Designing a minibinder against a GFA family protein from Robiginitomaculaceae

Target sequence: MTENETPKVHGHCLCKGIRFTMDAPAYLNACHCDDCRRFGGGPFIGPDFADLSFDADPTLQWYRSSDWAERGFCSRCGSSMFYRIIKNPSKIGVTIGALQDLPNGLSIKTEFFIDRKPDCYVFEGERERLTAEQVFALYPEDEA

Starting binder: NDESQDETLAMMVYFYLKAGEDLEEMYEYLKEILKKSPKSNKKRRRRLRHWKRVLKKKIKEQKQ

This is the structural model for those sequences.
């Protein structure tokens, strides 16, 4: 690899029918919206959208979860792994649960749709926590 | 449902703004969505107009 190397991390689904590499993330976000929680059984926690290099993807399928987005999963083992915008499908959101070799010390920078989060758990620490209305306003609202 | 669709759309706009790339394409896409949105769906139309304004401001700033 080049000396301008961003470290790489690897990921896979449960059965390893999907395997990929990406640049190691610097931070994470958490999305508490209904679609994320229904898709994976909890918040979608992952880095910003990234370029993935797939070593294997024969079981990768995409489900169109909205007019604007698809969610990627393994058709063999059922692992819920990915999110992408239909308009920019080369950039992929990856759940932290699919990543094998995360660097230590990653933190969640922003929690989106905090008002949709079940009240049975909380992530400790100080960070931005945005309600649905704050997200709709692109907090803060255009500097109004 | 409409709220879930709008949540997904909002996150899409947020990530485009954060990346700062292809903002004009996103602006035109929101314009088309607004045209197709029923006038009775006042919340979505308000949100779309707001997001278009935010995008346009960002595009103008990038041209400075």
């Amino acid at each position: 690899m080049t000396e301008n190397e961003t470290p790489k991390v690897h990921g896979h689904c449960l059965c390893k029918g999907i395997r990929f590499t990406m640049d190691a993330p610097a931070y994470l976000n958490a999305c508490h919206c209904d679609d994320c929680r229904r898709f994976g059984g909890g918040p979608f926690i992952g880095p910003d959208f990234a370029d993935l290099s797939f070593d294997a993807d024969p079981t990768l399928q995409w489900y169109r979860s909205s007019d604007w987005a698809e969610r990627g999963f393994c058709s063999r083992c059922g692992s819920s792994m990915f999110y992408r915008i239909i308009k920019n499908p080369s950039k992929i959101g990856v759940t932290i649960g699919a990543l094998q070799d995360l660097p230590n010390g990653l933190s969640i920078k922003t929690e989106f749709f905090i008002d949709r989060k079940p009240d049975c758990y909380v992530f400790e620490g100080e960070r931005e926590r945005l309600t649905a209305e704050q997200v709709f306003a692109l907090y803060p609202e255009d500097e109004a | 449902n409409d709220e879930s669709q709008d949540e997904t759309l909002a996150m899409m706009v947020y990530f485009y703004l954060k990346a700062g790339e292809d903002l004009e394409e996103m602006y035109e896409y929101l314009k088309e969505i607004l045209k197709k949105s029923p006038k009775s769906n006042k919340k979505r139309r308000r949100r779309l107009r707001h997001w278009k304004r935010v995008l346009k401001k960002k595009i103008k700033e990038q041209k400075q």

All structures and effects described here are predictions from a structural model, plausible but untested by experiment.

Round 1. D6->E + L9->F + M11->F + R53->A is strongly disfavored by the calculation. In the binder's first helix, F9 still lies against target W68, and F11 adds target F49 and Y83 to the methionine's partners, F112 and F113. However, the binder shifts: position 6 leaves target F136, and binder E3 loses both F136 and its salt bridge to target R116. The larger rings may crowd the interface, though no mutation is tested alone.

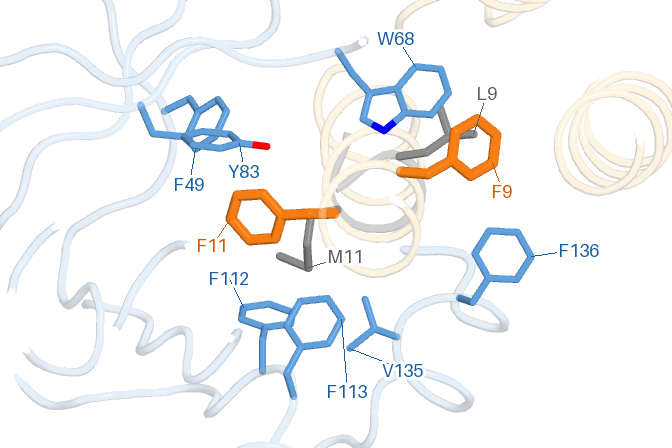
M11->F and L9->F near target F49, W68, F112 and F113, with old side chains gray, new ones orange and target residues blue. Each close-up shows one of several predicted models, with close polar atoms joined by dashes; the text goes by what most predictions agree on, which may be fewer bonds.

Round 2. Q5->K scores far below the starting design. The lysine stays against target S66 and W68 and forms a salt bridge with target D35, but gives up the glutamine's hydrogen bond to the target D67 backbone. Binder E3 again loses target R116 and F136, so the new charge pair may come at the expense of neighboring contacts.

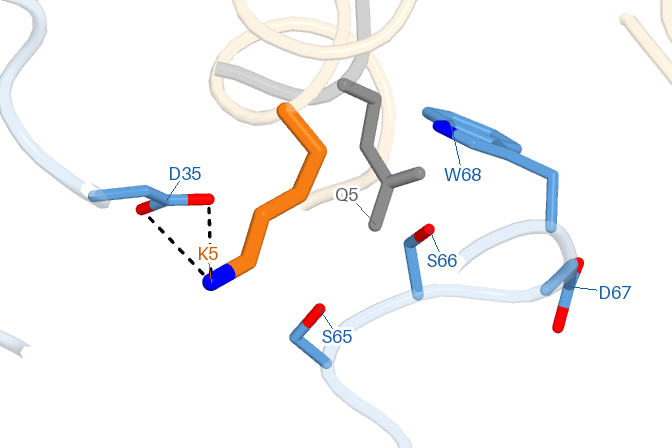
Q5->K with target D35, S66, D67 and W68.

Round 3. S4->N + M11->Y + K18->V + H50->N is expected to be a much weaker binder. Y11 gains a hydrogen bond to target D48, but V18 cannot keep the lysine's salt bridge to that residue. N4 drops the hydrogen bond to target D35, and N50, in the third helix, lets go of target A137. These scattered polar losses probably outweigh the gain.

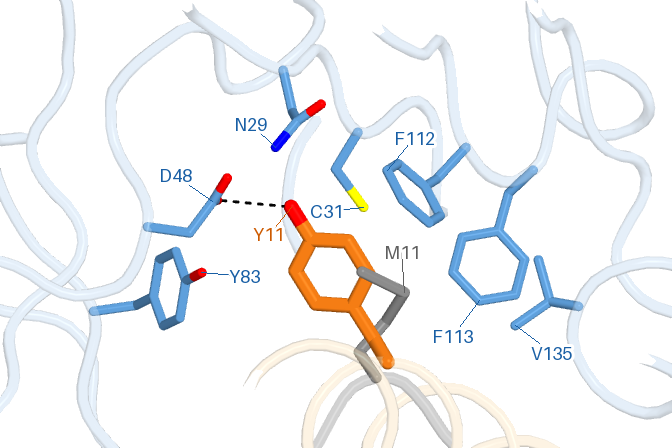
M11->Y with target C31, D48, F112 and F113.

Round 4. Y14->F scores about level with the starting design, which remains the working design. Without the hydroxyl, the ring keeps target F112 and also reaches target L130, L138 and Y139. Elsewhere, binder R47 loses its salt bridge to target E133. The wider nonpolar contact brings no net predicted benefit.

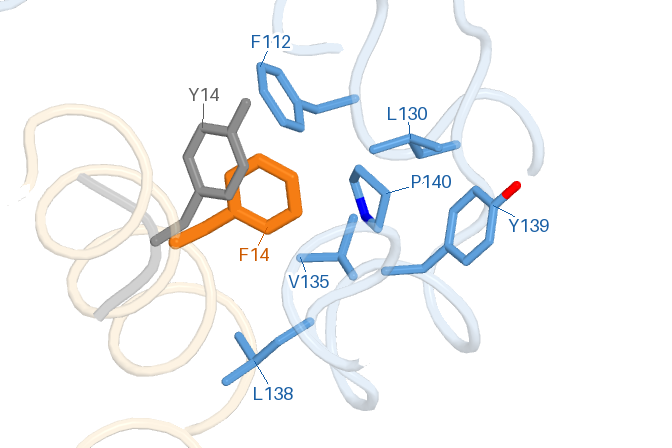
Y14->F with target F112, L130, L138 and Y139.

Round 5. S4->V + E7->P + M12->E + K18->M is predicted to impair binding severely. The model cannot place this binder reliably, so any explanation rests on the old contacts. V4 and M18 remove the groups that paired with target D35 and D48, proline tends to disrupt a helix, and E12 puts a charge where methionine lay against target W68 and I85.

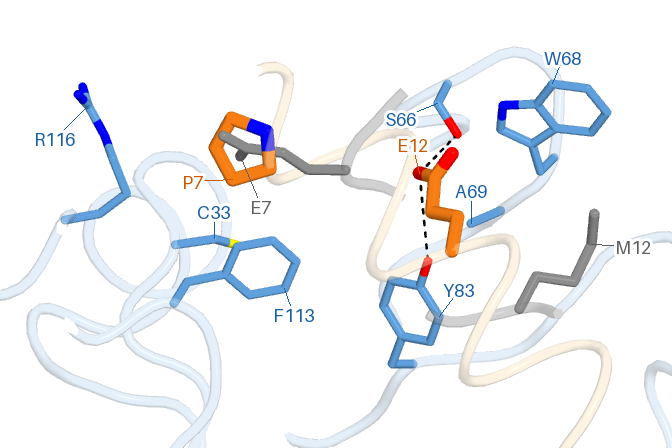
M12->E and E7->P with target W68, Y83, F113 and R116.

Round 6. H50->R gives a poorer predicted binder. Arginine preserves the histidine's packing and backbone hydrogen bond at target A137 and adds a salt bridge to target D142. In the first helix, though, binder Q5 loses its bond to target D67 and binder T8 leaves target S66. The local contacts do not explain the decline, and these distant losses may contribute.

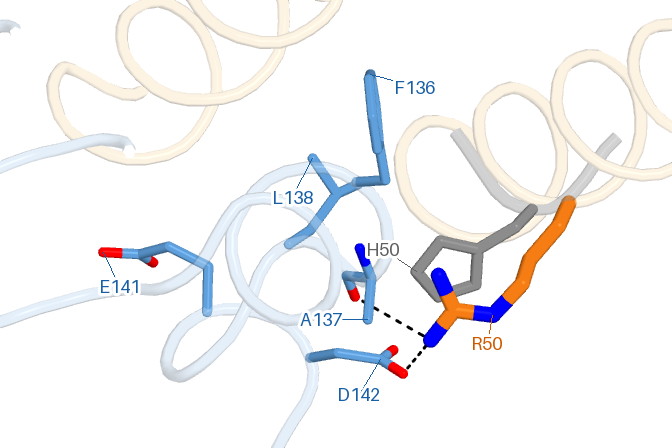
H50->R with target F136, A137 and D142.

Round 7. The calculation heavily disfavors Q5->L + L9->Q + F15->V + R53->Q. L5 only grazes target W68 and loses the glutamine's contacts with target S66 and D67. Q9 still meets W68, but offers a polar amide to a ring that probably prefers leucine. V15 makes little contact, like the phenylalanine before it, and position 53 stays off the target. Poorer coverage of W68 is one plausible cause.

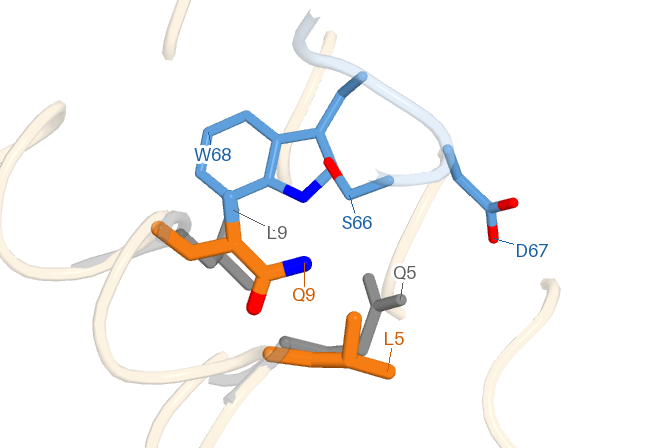
Q5->L and L9->Q with target S66, D67 and W68.

Round 8. E7->M is predicted to improve binding and becomes the working design. The glutamate paired with target R116 while lying against target F113 and F136. Methionine gives up the salt bridge but packs against all of these residues, and binder E3, which still pairs with R116, no longer sits near the like charge of target E133. This aromatic patch appears to suit a nonpolar side chain better than a carboxylate.

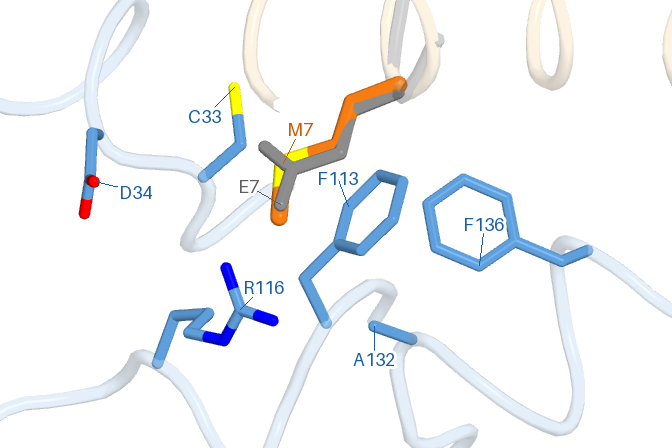
E7->M with target F113, R116 and F136.

Round 9. Q5->S + Y14->I + K18->P + A19->T falls far below the working design. S5 retains only target W68, and I14 touches target F112 and L138. P18 replaces the salt bridge to target D48 with simple packing, while T19 reaches target F49. The binder moves, and its H50 loses the hydrogen bond to target A137. Proline may distort the first helix, although its effect cannot be separated from the others.

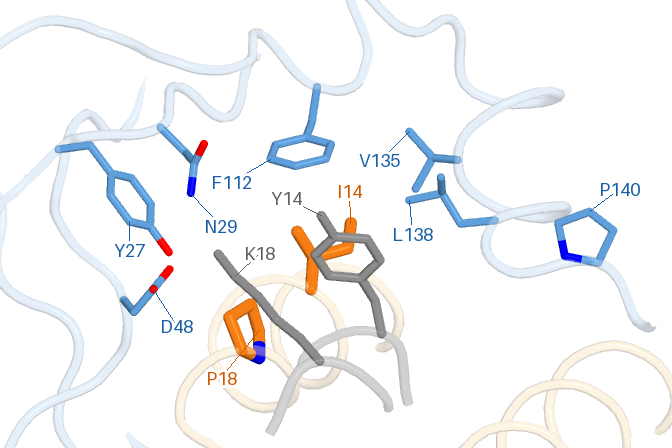
Y14->I and K18->P with target Y27, D48, F112 and L138.

Round 10. With L9->R, the design is expected to bind much more weakly. Arginine still lies against target W68, but the binder is displaced, its Q5 losing target W68 and D67 and its E3 losing the salt bridge to target R116. A long, charged side chain seems to fit this spot less well than leucine.

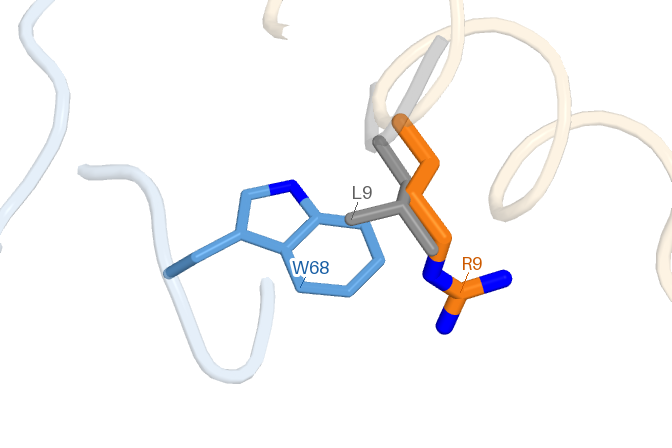
L9->R with target W68.

Round 11. M7->A + T8->D + F15->L + R49->K scores above the working design and replaces it. T8 only packed against target S66 and W68, whereas D8 hydrogen-bonds to the hydroxyls of target S66 and Y83 and touches target A69, despite the like charge of target D35 nearby. A7 keeps target F113 and F136, L15 adds target I85 to F49, and K49 stays off the interface. Binder M11 also trades target F112 and F113 for F49 and I85. The new hydrogen bonds are an appealing explanation, but the credit belongs to the set.

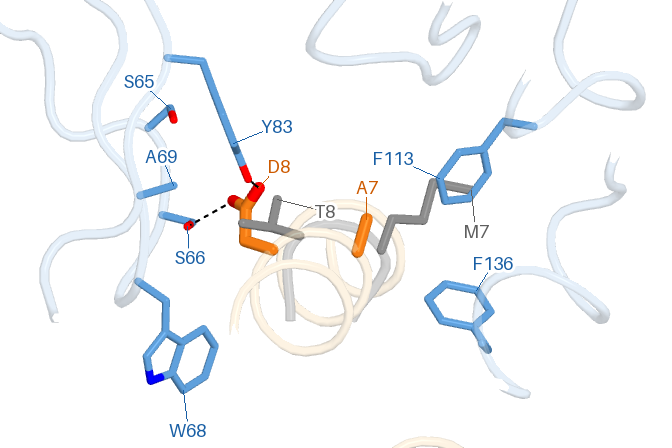
T8->D and M7->A with target S66, A69, Y83, F113 and F136.

Round 12. M11->A is disfavored by the calculation. The methionine reached target F49 and I85, while alanine touches target F112 instead as the binder shifts. Binder D8 picks up a salt bridge to target R71, but binder Q5 loses target S66 and D67. In this background, the longer side chain appears to help hold the helix in position.

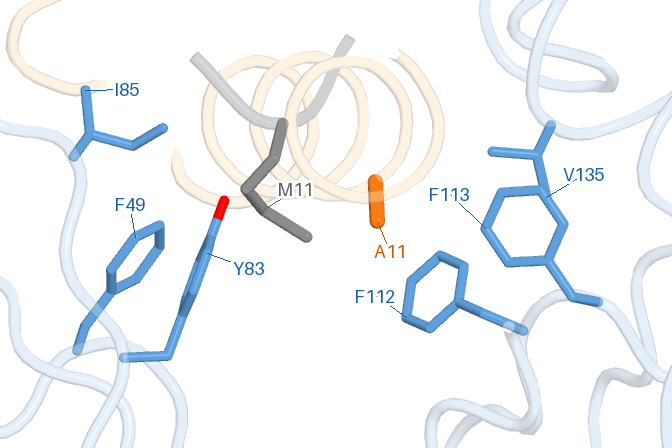
M11->A with target F49, I85 and F112.

Round 13. Q5->N + D8->E + Y29->F + R47->Y yields a far poorer predicted binder. The longer E8 pairs with target R71 but abandons the hydrogen bonds to target S66 and Y83, and N5 keeps only S66. In the second helix, F29 still packs against target W68 but lacks the hydroxyl that bonded to it. Y47 stays on target F136, as the arginine did. The binder shifts, plausibly because so much of its hydrogen bonding around W68 is gone.

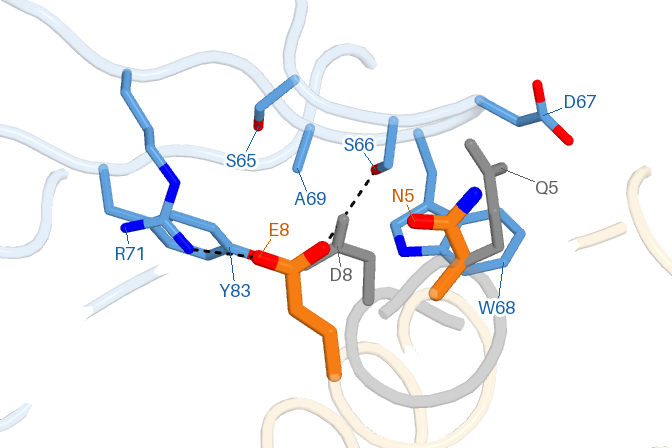
D8->E and Q5->N with target S66, W68, R71 and Y83.

Round 14. N1->D + L9->I + Y14->R + R44->F is predicted to weaken binding sharply. Where the tyrosine only brushed target L138, R14 forms salt bridges with target D48 and E143. I9 keeps target W68, but F44 loses the arginine's contact with that ring, and D1 has no steady partner. The binder moves and its Q5 leaves target S66 and D67. Added salt bridges again fail to compensate, though the responsible mutation is unclear.

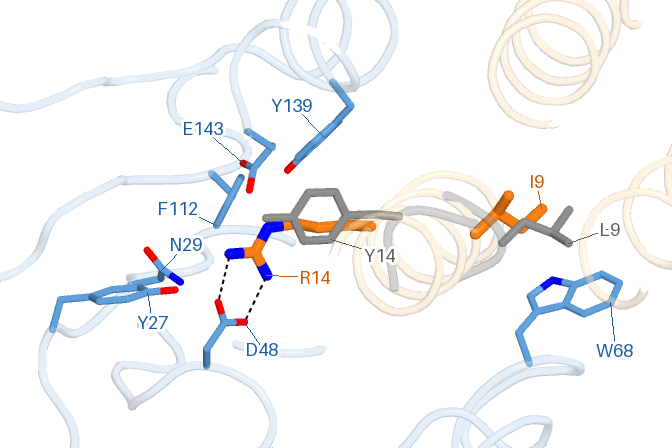
Y14->R and L9->I with target D48, W68, F112 and E143.

Round 15. M12->N scores below the working design. Methionine spans target W68, I85 and K87. Asparagine keeps I85 and hydrogen-bonds to the W68 backbone, but no longer packs against W68 or K87. A short polar side chain probably cannot replace that nonpolar coverage.

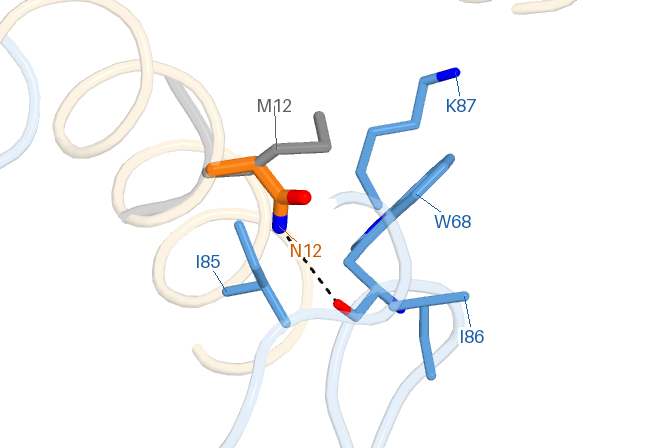
M12->N with target W68, I85 and K87.

Round 16. D2->N + Q5->A + M11->A + G20->A is favored by the calculation and is carried forward. A5 keeps only target W68 and A11 only target I85, while N2 and the loop residue A20 stay off the target. Binder Y14 now hydrogen-bonds to target D48 and packs against it and F49, perhaps using room the methionine vacated. Since M11->A alone was disfavored, the gain appears to depend on its companions, and the contacts do not show which.

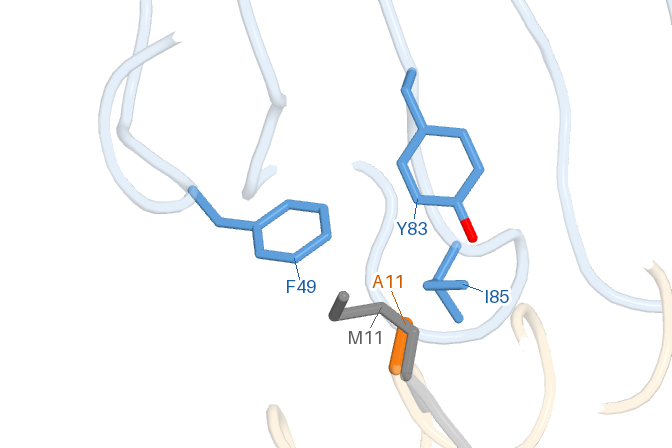
M11->A with target F49, Y83 and I85.

The best design overall comes from round 16 and is a far better predicted binder than the start. It combines D2->N + Q5->A + E7->A + T8->D + M11->A + F15->L + G20->A + R49->K, and its interface is modelled with confidence.

Final binder: NNESADADLAAMVYLYLKAAEDLEEMYEYLKEILKKSPKSNKKRRRRLKHWKRVLKKKIKEQKQ

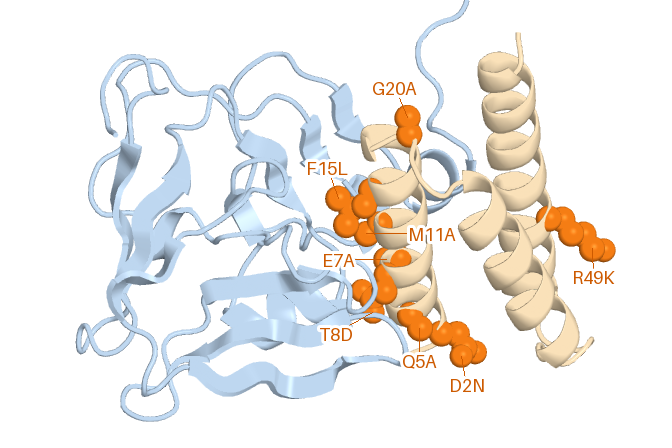
The whole final complex, with the target pale blue, the binder pale orange and side chains that differ from the start as orange spheres.

The predictions favor a first helix that covers the target's aromatic surfaces with mostly nonpolar side chains. Target W68 is central, surrounded by binder A5, L9, M12, Y29, I33 and R44. Single mutations support leucine at 9 and methionine at 12 over the polar replacements tried. Position 7 suits a nonpolar residue against target F113, and L15 covers target F49 and I85. Alanine at 5 and 11 is supported only within the round 16 combination.

The favored design also keeps well-placed polar contacts: binder E3 with target R116, S4 with target D35, D8 with target S66 and Y83, Y14 and K18 with target D48, and Y29 with target W68. From the third helix, binder H50 and W51 bond to the backbone of target A137 and F136. Most of these are not tested individually.

The calculation disfavors lysine at 5, arginine at 9 or 50 and asparagine at 12, as well as the combinations that put proline in the first helix or an aromatic ring at 11. Against this target, a new salt bridge is a poor guide to predicted improvement, especially when existing contacts are lost along the way.